Mutational analysis of a nanobody designed against mitomycin resistance protein

The target was mitomycin resistance protein: MSSPDRRDDTTGQTDLLELANVGPAVARHLARVGITRTGQLAGLDPVELYDRLCALDGRRYDPCLLDTFMSAVEQADGGPARPWWDYTAGRKRLLSERVR

The starting nanobody, numbered sequentially like the target, was: QVQLVESGGGLVQAGGSLRLSCAASGFTLAAMHMHWYRQAPGKEREWVAAITAKKDKTHYADSVKGRFTISRDNAKNTVYLQMNSLKPEDTAVYYCNVRRRISLYTTEEYWGQGTQVTVSA

Here is the predicted structure of the unmutated complex.
């Protein structure tokens, strides 16, 4: 799924790992959709990022990954560091409102 | 009418400096996250710098950190990119981008037209 040859940046050059809820696996997902620095997240649409990753890999990721992206964007916007599960109820509401 | 207009591009020798400006009209930048992107010929557009709406936190791509400075003047409704120690690799069209999330699925976003920066050896 992911390419392991692109993870040799473990020497600590990315500020994404400083975000709450973002570990190496999430940072790798973000890198694959073009996000390598926290500043790039400011004002972005986390659902669009999630959809882009899913399209890239031809599969649906666990929806908790979207919750993590929502958290990352809120932090980049200057908001608080919240646990990722704080976003789950809001995500489920919004997604159920989109289903026809 | 909403506009976002870049200026300050031009031709400069390597080692030189330029200051890009991006002025907004028809809307207020104070609540917007501000970004600079650039696109060199034959390459994909790449992110350069950001300044956040809250606390004016600044962020930079590795290739420009230490050389470029993003700043904002809310009274003039303008964002700036000060570019120092310019290199031929910095040659690109530079784009201003501003955005704010309104809801989970709605983003207010504006792009400028771009300004050419050319750095000669």

All structures were computed rather than measured, so every effect on binding should be read as a prediction.

The first mutant changed Thr106 to Arg and Thr107 to Ala in the binder's CDR3 loop, and it scored above the starting design. Neither threonine had engaged the target firmly. Arg106 formed a salt bridge with Asp45, an acidic residue in a target loop, while Ala107 lay against the same aspartate and hydrogen-bonded to it through the backbone. A positive charge beside a small residue probably suited this site. Both mutations were carried forward as the baseline.

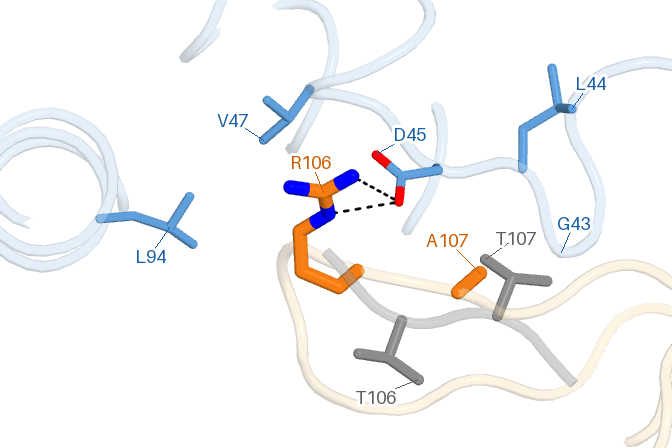
Thr106 to Arg and Thr107 to Ala near target Asp45 and Val47, with old side chains gray, new ones orange and target residues blue. The close-ups each come from a single predicted structure, whose polar contacts are dashed; the discussion ignores those that don't recur across predictions.

Changing Leu104 to Arg and Tyr105 to Trp, also in CDR3, increased predicted affinity. Leu104 had rested on target Glu74 and Tyr87, whereas Arg104 found no stable partner in this model. Trp105 took over those contacts and kept the tyrosine's contacts with target Met70 and Leu94, though not Gly90. Its larger ring plausibly covered this mostly hydrophobic, helical surface better. This mutant became the baseline.

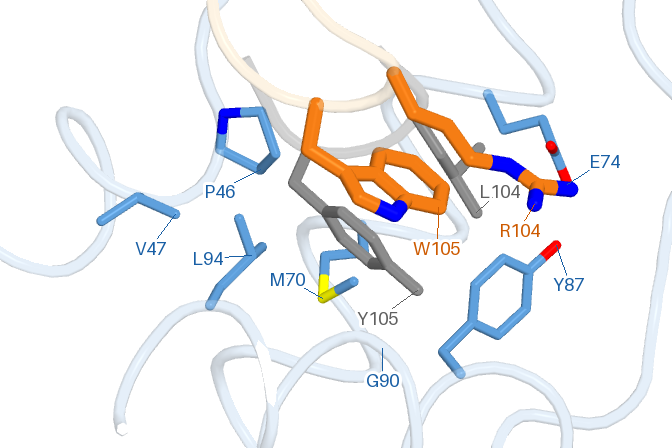
Leu104 to Arg and Tyr105 to Trp beside target Met70, Glu74, Tyr87 and Leu94.

A mutant combining Ala50 to Met in CDR2 with Arg101 to Tyr, Trp105 to Tyr and Arg106 to Leu in CDR3 ranked far lower than the baseline. It could not be placed reliably on the target. Removing the arginines that had paired with target Asp77, Asp45 and Glu48 may have contributed, but no single mutation could be blamed.

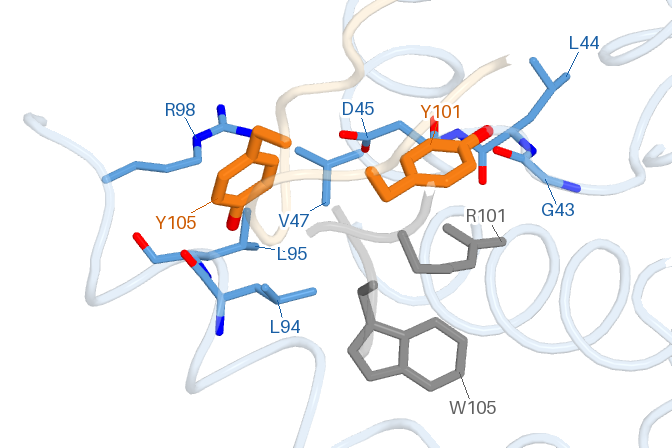
Arg101 to Tyr and Trp105 to Tyr, superimposed on the baseline pose near target Leu44 and Leu94.

Thr52 to Asp and His59 to Tyr in CDR2, together with Arg101 to His and Ala107 to Val, were expected to hurt binding greatly. Arg101 had linked the backbone of target Leu44 to the charged side chain of Asp77, but the shorter histidine only grazed Asp77. Binder position 52 lost its contact with that aspartate, although His33 gained a hydrogen bond to it. Tyr59 still met target Gly39, while Val107 lacked the backbone hydrogen bond to target Asp45.

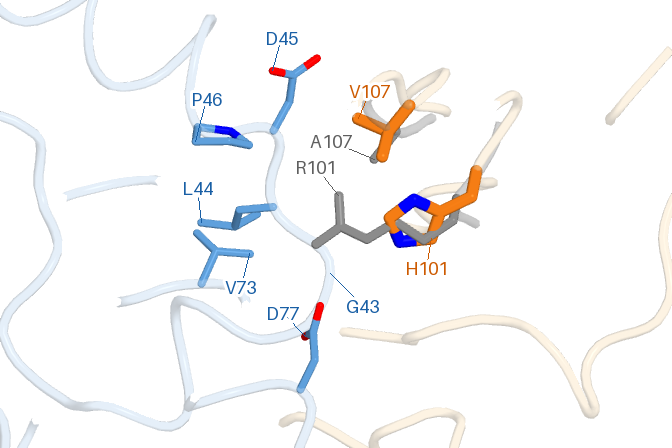
Arg101 to His and Ala107 to Val with target Leu44, Asp45 and Asp77.

With His35 to Tyr in CDR1 and Arg106 to Leu, the nanobody was much less likely to bind, by the model. No dependable complex emerged. His35 had sat against target Gln40 and hydrogen-bonded to the Ala42 backbone, where a tyrosine may have been too bulky. Leucine, being uncharged, could not replace the salt bridges of Arg106.

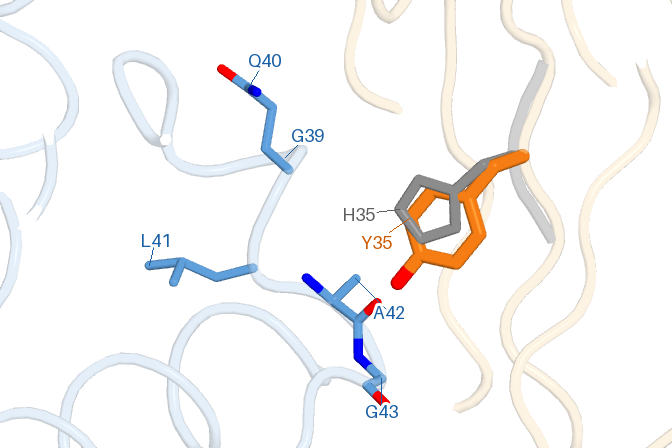
His35 to Tyr, overlaid on the baseline pose beside target Gln40 and Ala42.

Predicted affinity decreased sharply when the CDR3 mutations Arg99 to Phe and Ala107 to Pro were combined. Phe99 still lay against target Gly43 and Leu44 but could not donate the arginine's hydrogen bonds to the Gln40 and Ala42 backbone. Pro107, which has no amide hydrogen, lost the backbone bond to target Asp45, and neighboring Arg106 lost its salt bridge there. Packing alone apparently did not compensate.

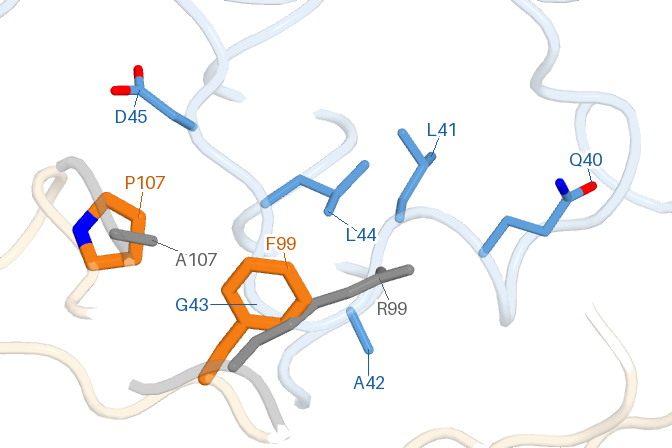
Arg99 to Phe and Ala107 to Pro along target Gln40 through Asp45.

The CDR1 mutant carrying Leu29 to Val, Ala31 to Thr, His33 to Phe and Met34 to Ala ranked higher than the baseline. Of these positions only 33 consistently touched the target, and Phe33 met Ala42, Gly43 and Asp77 just as histidine had. A less polar ring might fit that surface better, but the contacts did not explain the gain. All four mutations entered the baseline.

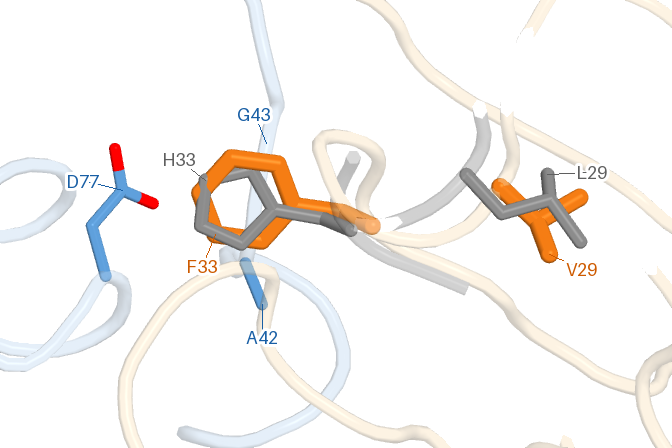
His33 to Phe and Leu29 to Val, shown with target Ala42, Gly43 and Asp77.

Thr52 to Arg with Arg106 to Phe scored far below this baseline. Arg52 reached target Asp77 and Gly78, in a region the threonine had only skimmed. Phe106, however, gave up the salt bridge to target Asp45 and the packing against Val47 and Leu94, and binder Ala107 also let go of Asp45. These losses seemed to outweigh the added CDR2 contact.

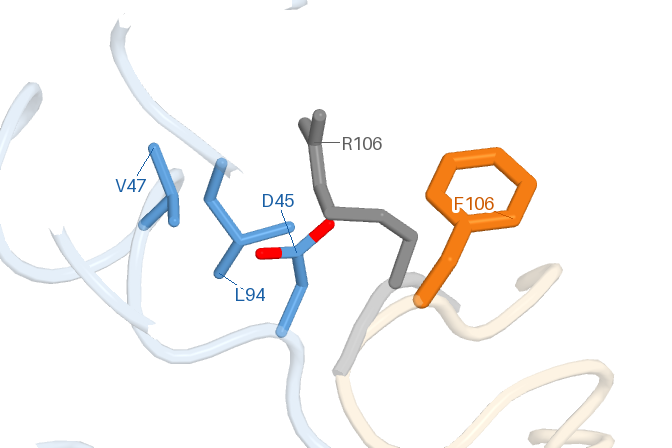
Arg106 to Phe near target Asp45, Val47 and Leu94.

Mutating Phe33 to Asn and Trp105 to Phe decreased predicted affinity. Asn33 stayed on target Ala42 and Gly43 but no longer reached Asp77. Phe105 retained target Met70, Tyr87 and Leu94 while losing Pro46 and Glu74. Each smaller side chain covered less of its site, and either could have caused the decline.

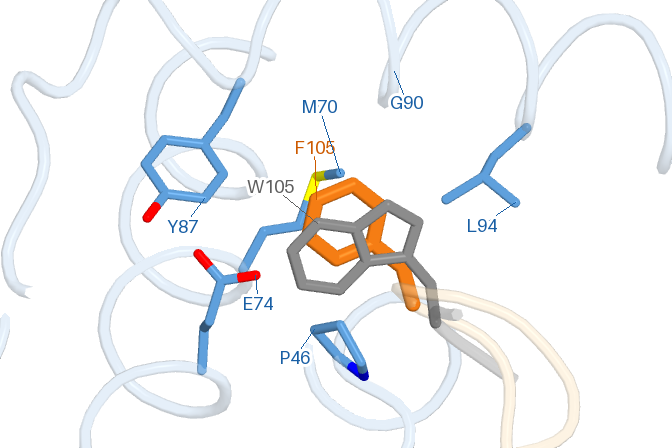
Trp105 to Phe among target Pro46, Met70, Glu74, Tyr87 and Leu94.

The mutant with Arg101 to Pro and Arg106 to Lys ranked lower than the baseline. Pro101 kept none of the arginine's contacts with target Gly43, Leu44 and Asp77. Lys106 preserved the salt bridge to target Asp45 but not the surrounding packing, and binder Ala107 disengaged. New CDR2 contacts, from Thr52 to target Asp77 and from His59 to the target Ala76 backbone, were evidently insufficient.

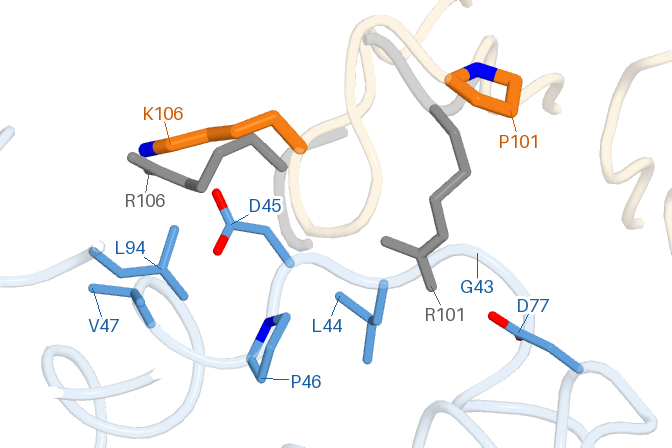
Arg101 to Pro and Arg106 to Lys with target Leu44, Asp45 and Asp77.

Together, Phe33 to Ser, Arg99 to Lys, Arg106 to Lys and Glu109 to Leu made binding far less likely, by the model. Ser33 retained only target Ala42. Lys99 missed the hydrogen bonds to the target backbone at Gln40 and Ala42, and Lys106 scarcely reached Asp45. CDR3 position 109 had no lasting contact before or after. Since both lysines conserved charge, arginine's longer reach and branched hydrogen-bonding group may have mattered as well.

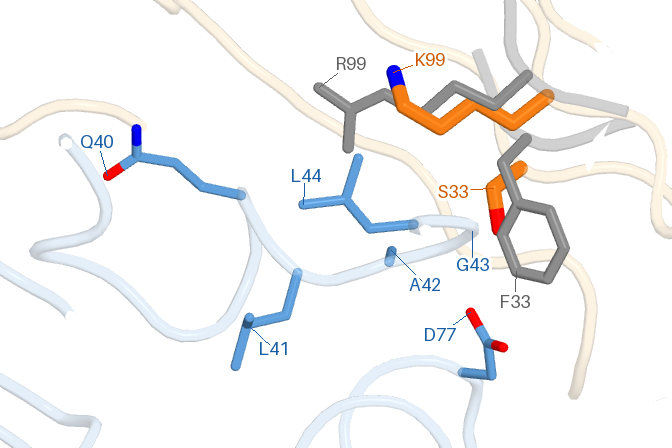
Arg99 to Lys and Phe33 to Ser beside target Gln40, Ala42 and Asp77.

Trp105 to Val with Ala107 to His scored far below the baseline. Of the broad target patch under the tryptophan, valine reached only Leu94. His107 merely brushed target Gly43 through Asp45 and lost the backbone hydrogen bond, perhaps because it was too large to sit closely. Binder Arg104 also lost a salt bridge to target Glu74 that was present in the current baseline.

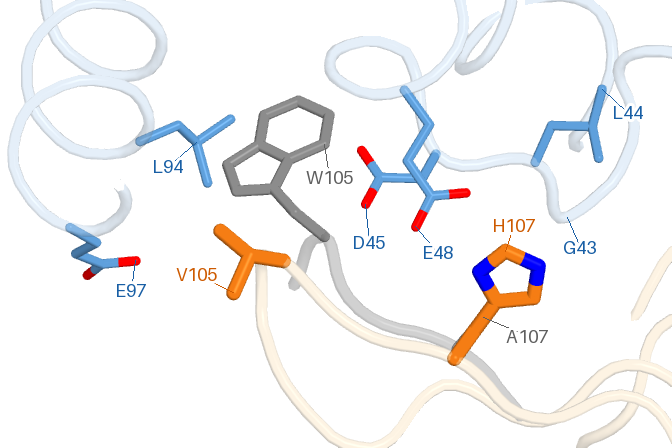
Trp105 to Val and Ala107 to His near target Asp45 and Leu94, with the baseline superimposed on the mutant pose.

Combining Phe33 to Leu, Arg99 to Asn, Trp105 to Thr and Arg106 to Phe was expected to hurt binding severely. The model settled on no trustworthy arrangement, so new contacts could not be assessed. The replaced residues had held both the target loop around Ala42 through Asp45 and the helical patch around Met70, so several anchors were probably weakened at once.

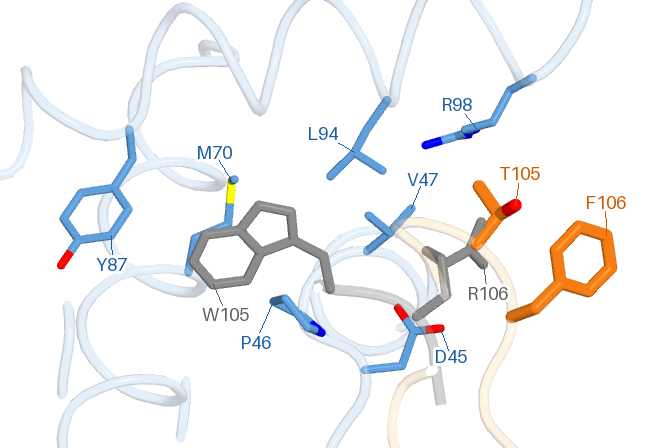
Trp105 to Thr and Arg106 to Phe, placed on the baseline pose near target Asp45, Met70 and Leu94.

For Phe33 to Leu with Arg101 to Pro, predicted affinity decreased steeply. Leu33 remained on target Ala42 and Gly43, but both mutated positions lost Asp77, and Pro101 made no persistent contact at all. Binder Arg99 also lost its hydrogen bond to target Gln40. The CDR2 contacts seen with the earlier Pro101 mutant returned, again without offsetting the losses.

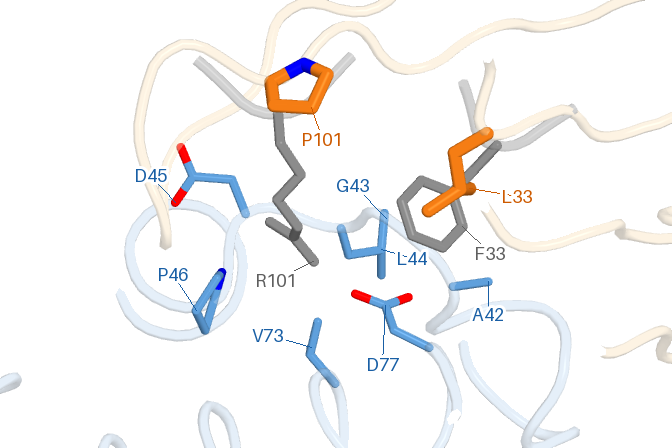
Phe33 to Leu and Arg101 to Pro with target Ala42, Gly43, Leu44 and Asp77.

The His59 to Thr and Arg101 to Tyr mutant ranked much lower than the baseline. Thr59 made only marginal contact with target Gly39, on which the histidine had rested. Tyr101 stayed against target Gly43 and hydrogen-bonded to Asp77, but the salt bridge and the bond to the Leu44 backbone were gone. A neutral hydroxyl thus appeared to be a poor substitute for arginine, although position 59 may have shared the blame.

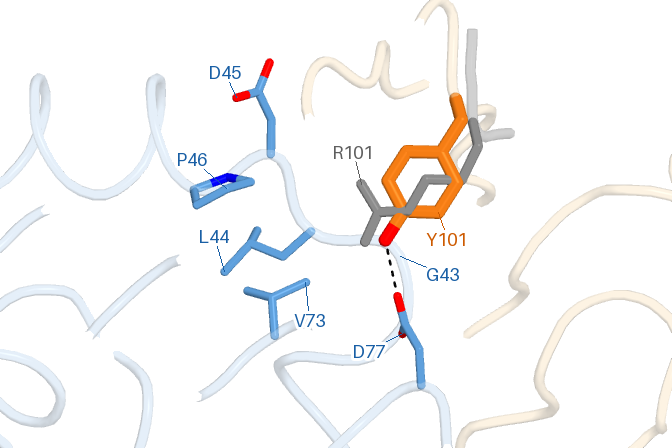
Arg101 to Tyr beside target Gly43, Leu44 and Asp77.

Arg99 to Tyr and Arg104 to Lys left the nanobody far less likely to bind, by the model. Its position on the target was uncertain. Lysine kept the charge that had paired with target Glu74, so disruption of the hydrogen bonds from Arg99 to the target backbone was the more plausible cause, though this was not tested separately.

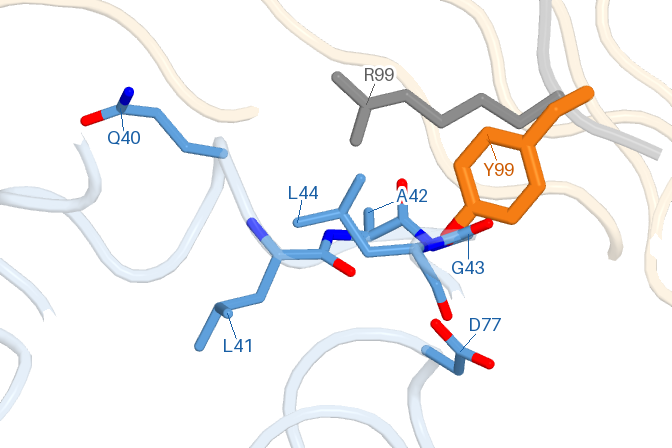
Arg99 to Tyr, overlaid on the baseline pose along target Gln40 through Leu44.

A mutant bearing Phe33 to Thr, Arg101 to Lys, Arg104 to Leu and Arg106 to Ala scored far below the baseline. The nanobody shifted on the target, and the salt bridges to target Asp77, Glu74 and Asp45 disappeared, even though Lys101 remained positive. Thr33 also fell short of Asp77. Leu104 settled on target Met70, while binder Trp105 lost Met70, Glu74 and Tyr87, suggesting that CDR3 no longer held the ring in place.

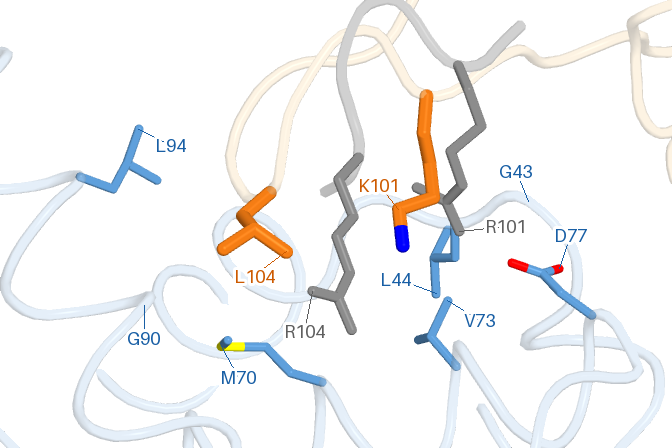
Arg101 to Lys and Arg104 to Leu near target Leu44, Met70 and Asp77.

Ala50 to His, Trp105 to Lys, Arg106 to Met and Ala107 to Asn were jointly expected to hurt binding badly. No convincing bound structure was obtained. Ala50 had hardly touched target Gly39, whereas the CDR3 residues had supplied aromatic packing and the grip on target Asp45, making their replacement the likelier explanation.

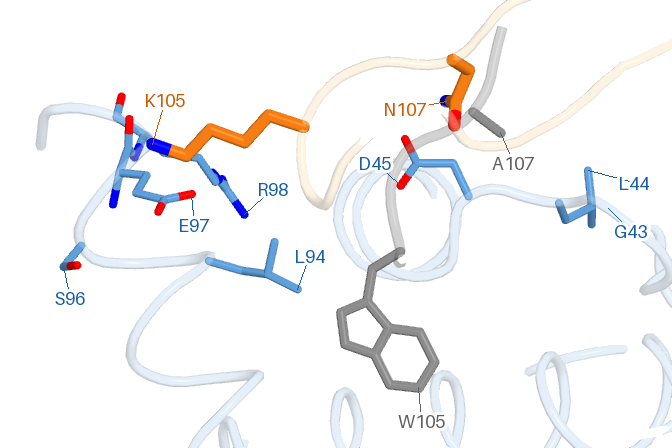
Trp105 to Lys and Ala107 to Asn, superimposed on the baseline pose near target Asp45 and Leu94.

The best design carried Leu29 to Val, Ala31 to Thr, His33 to Phe, Met34 to Ala, Leu104 to Arg, Tyr105 to Trp, Thr106 to Arg and Thr107 to Ala. It ranked far higher than the starting nanobody, and its interface was predicted with confidence.

Its sequence was: QVQLVESGGGLVQAGGSLRLSCAASGFTVATMFAHWYRQAPGKEREWVAAITAKKDKTHYADSVKGRFTISRDNAKNTVYLQMNSLKPEDTAVYYCNVRRRISRWRAEEYWGQGTQVTVSA

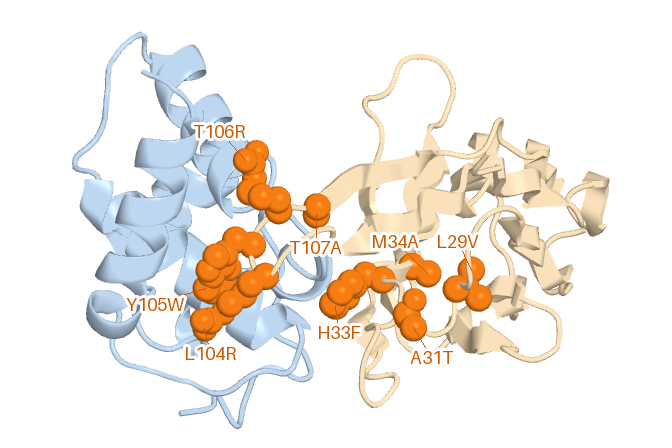
The final complex, with the target pale blue, the binder pale orange and side chains that differ from the start as orange spheres.

Overall, the predictions favored a binder that met the target's acidic residues and exposed backbone with arginines: Arg99 for the Gln40 and Ala42 backbone, Arg101 for Leu44 and Asp77, and Arg106 for Asp45. They also favored a small residue at binder position 107, whose backbone bonded to target Asp45, and tryptophan at 105 to span target Pro46, Met70, Glu74, Tyr87 and Leu94. An aromatic ring at binder position 33 covered target Ala42, Gly43 and Asp77. Binder His35, His59 and framework Trp47 lay along target Arg37 through Ala42, and framework Asp62 paired with Arg37, although neither framework residue was varied. The value of binder Arg104 was less certain, since its bridge to target Glu74 was inconsistent and it sat near the like-charged Arg82.

The predictions disfavored replacing the arginines at 99, 101 and 106, even with lysine, shrinking the side chain at 105, removing the ring at 33, or enlarging position 35 or the alanine at 107. Because every mutant carried several mutations, each of these preferences remained an inference from combined changes.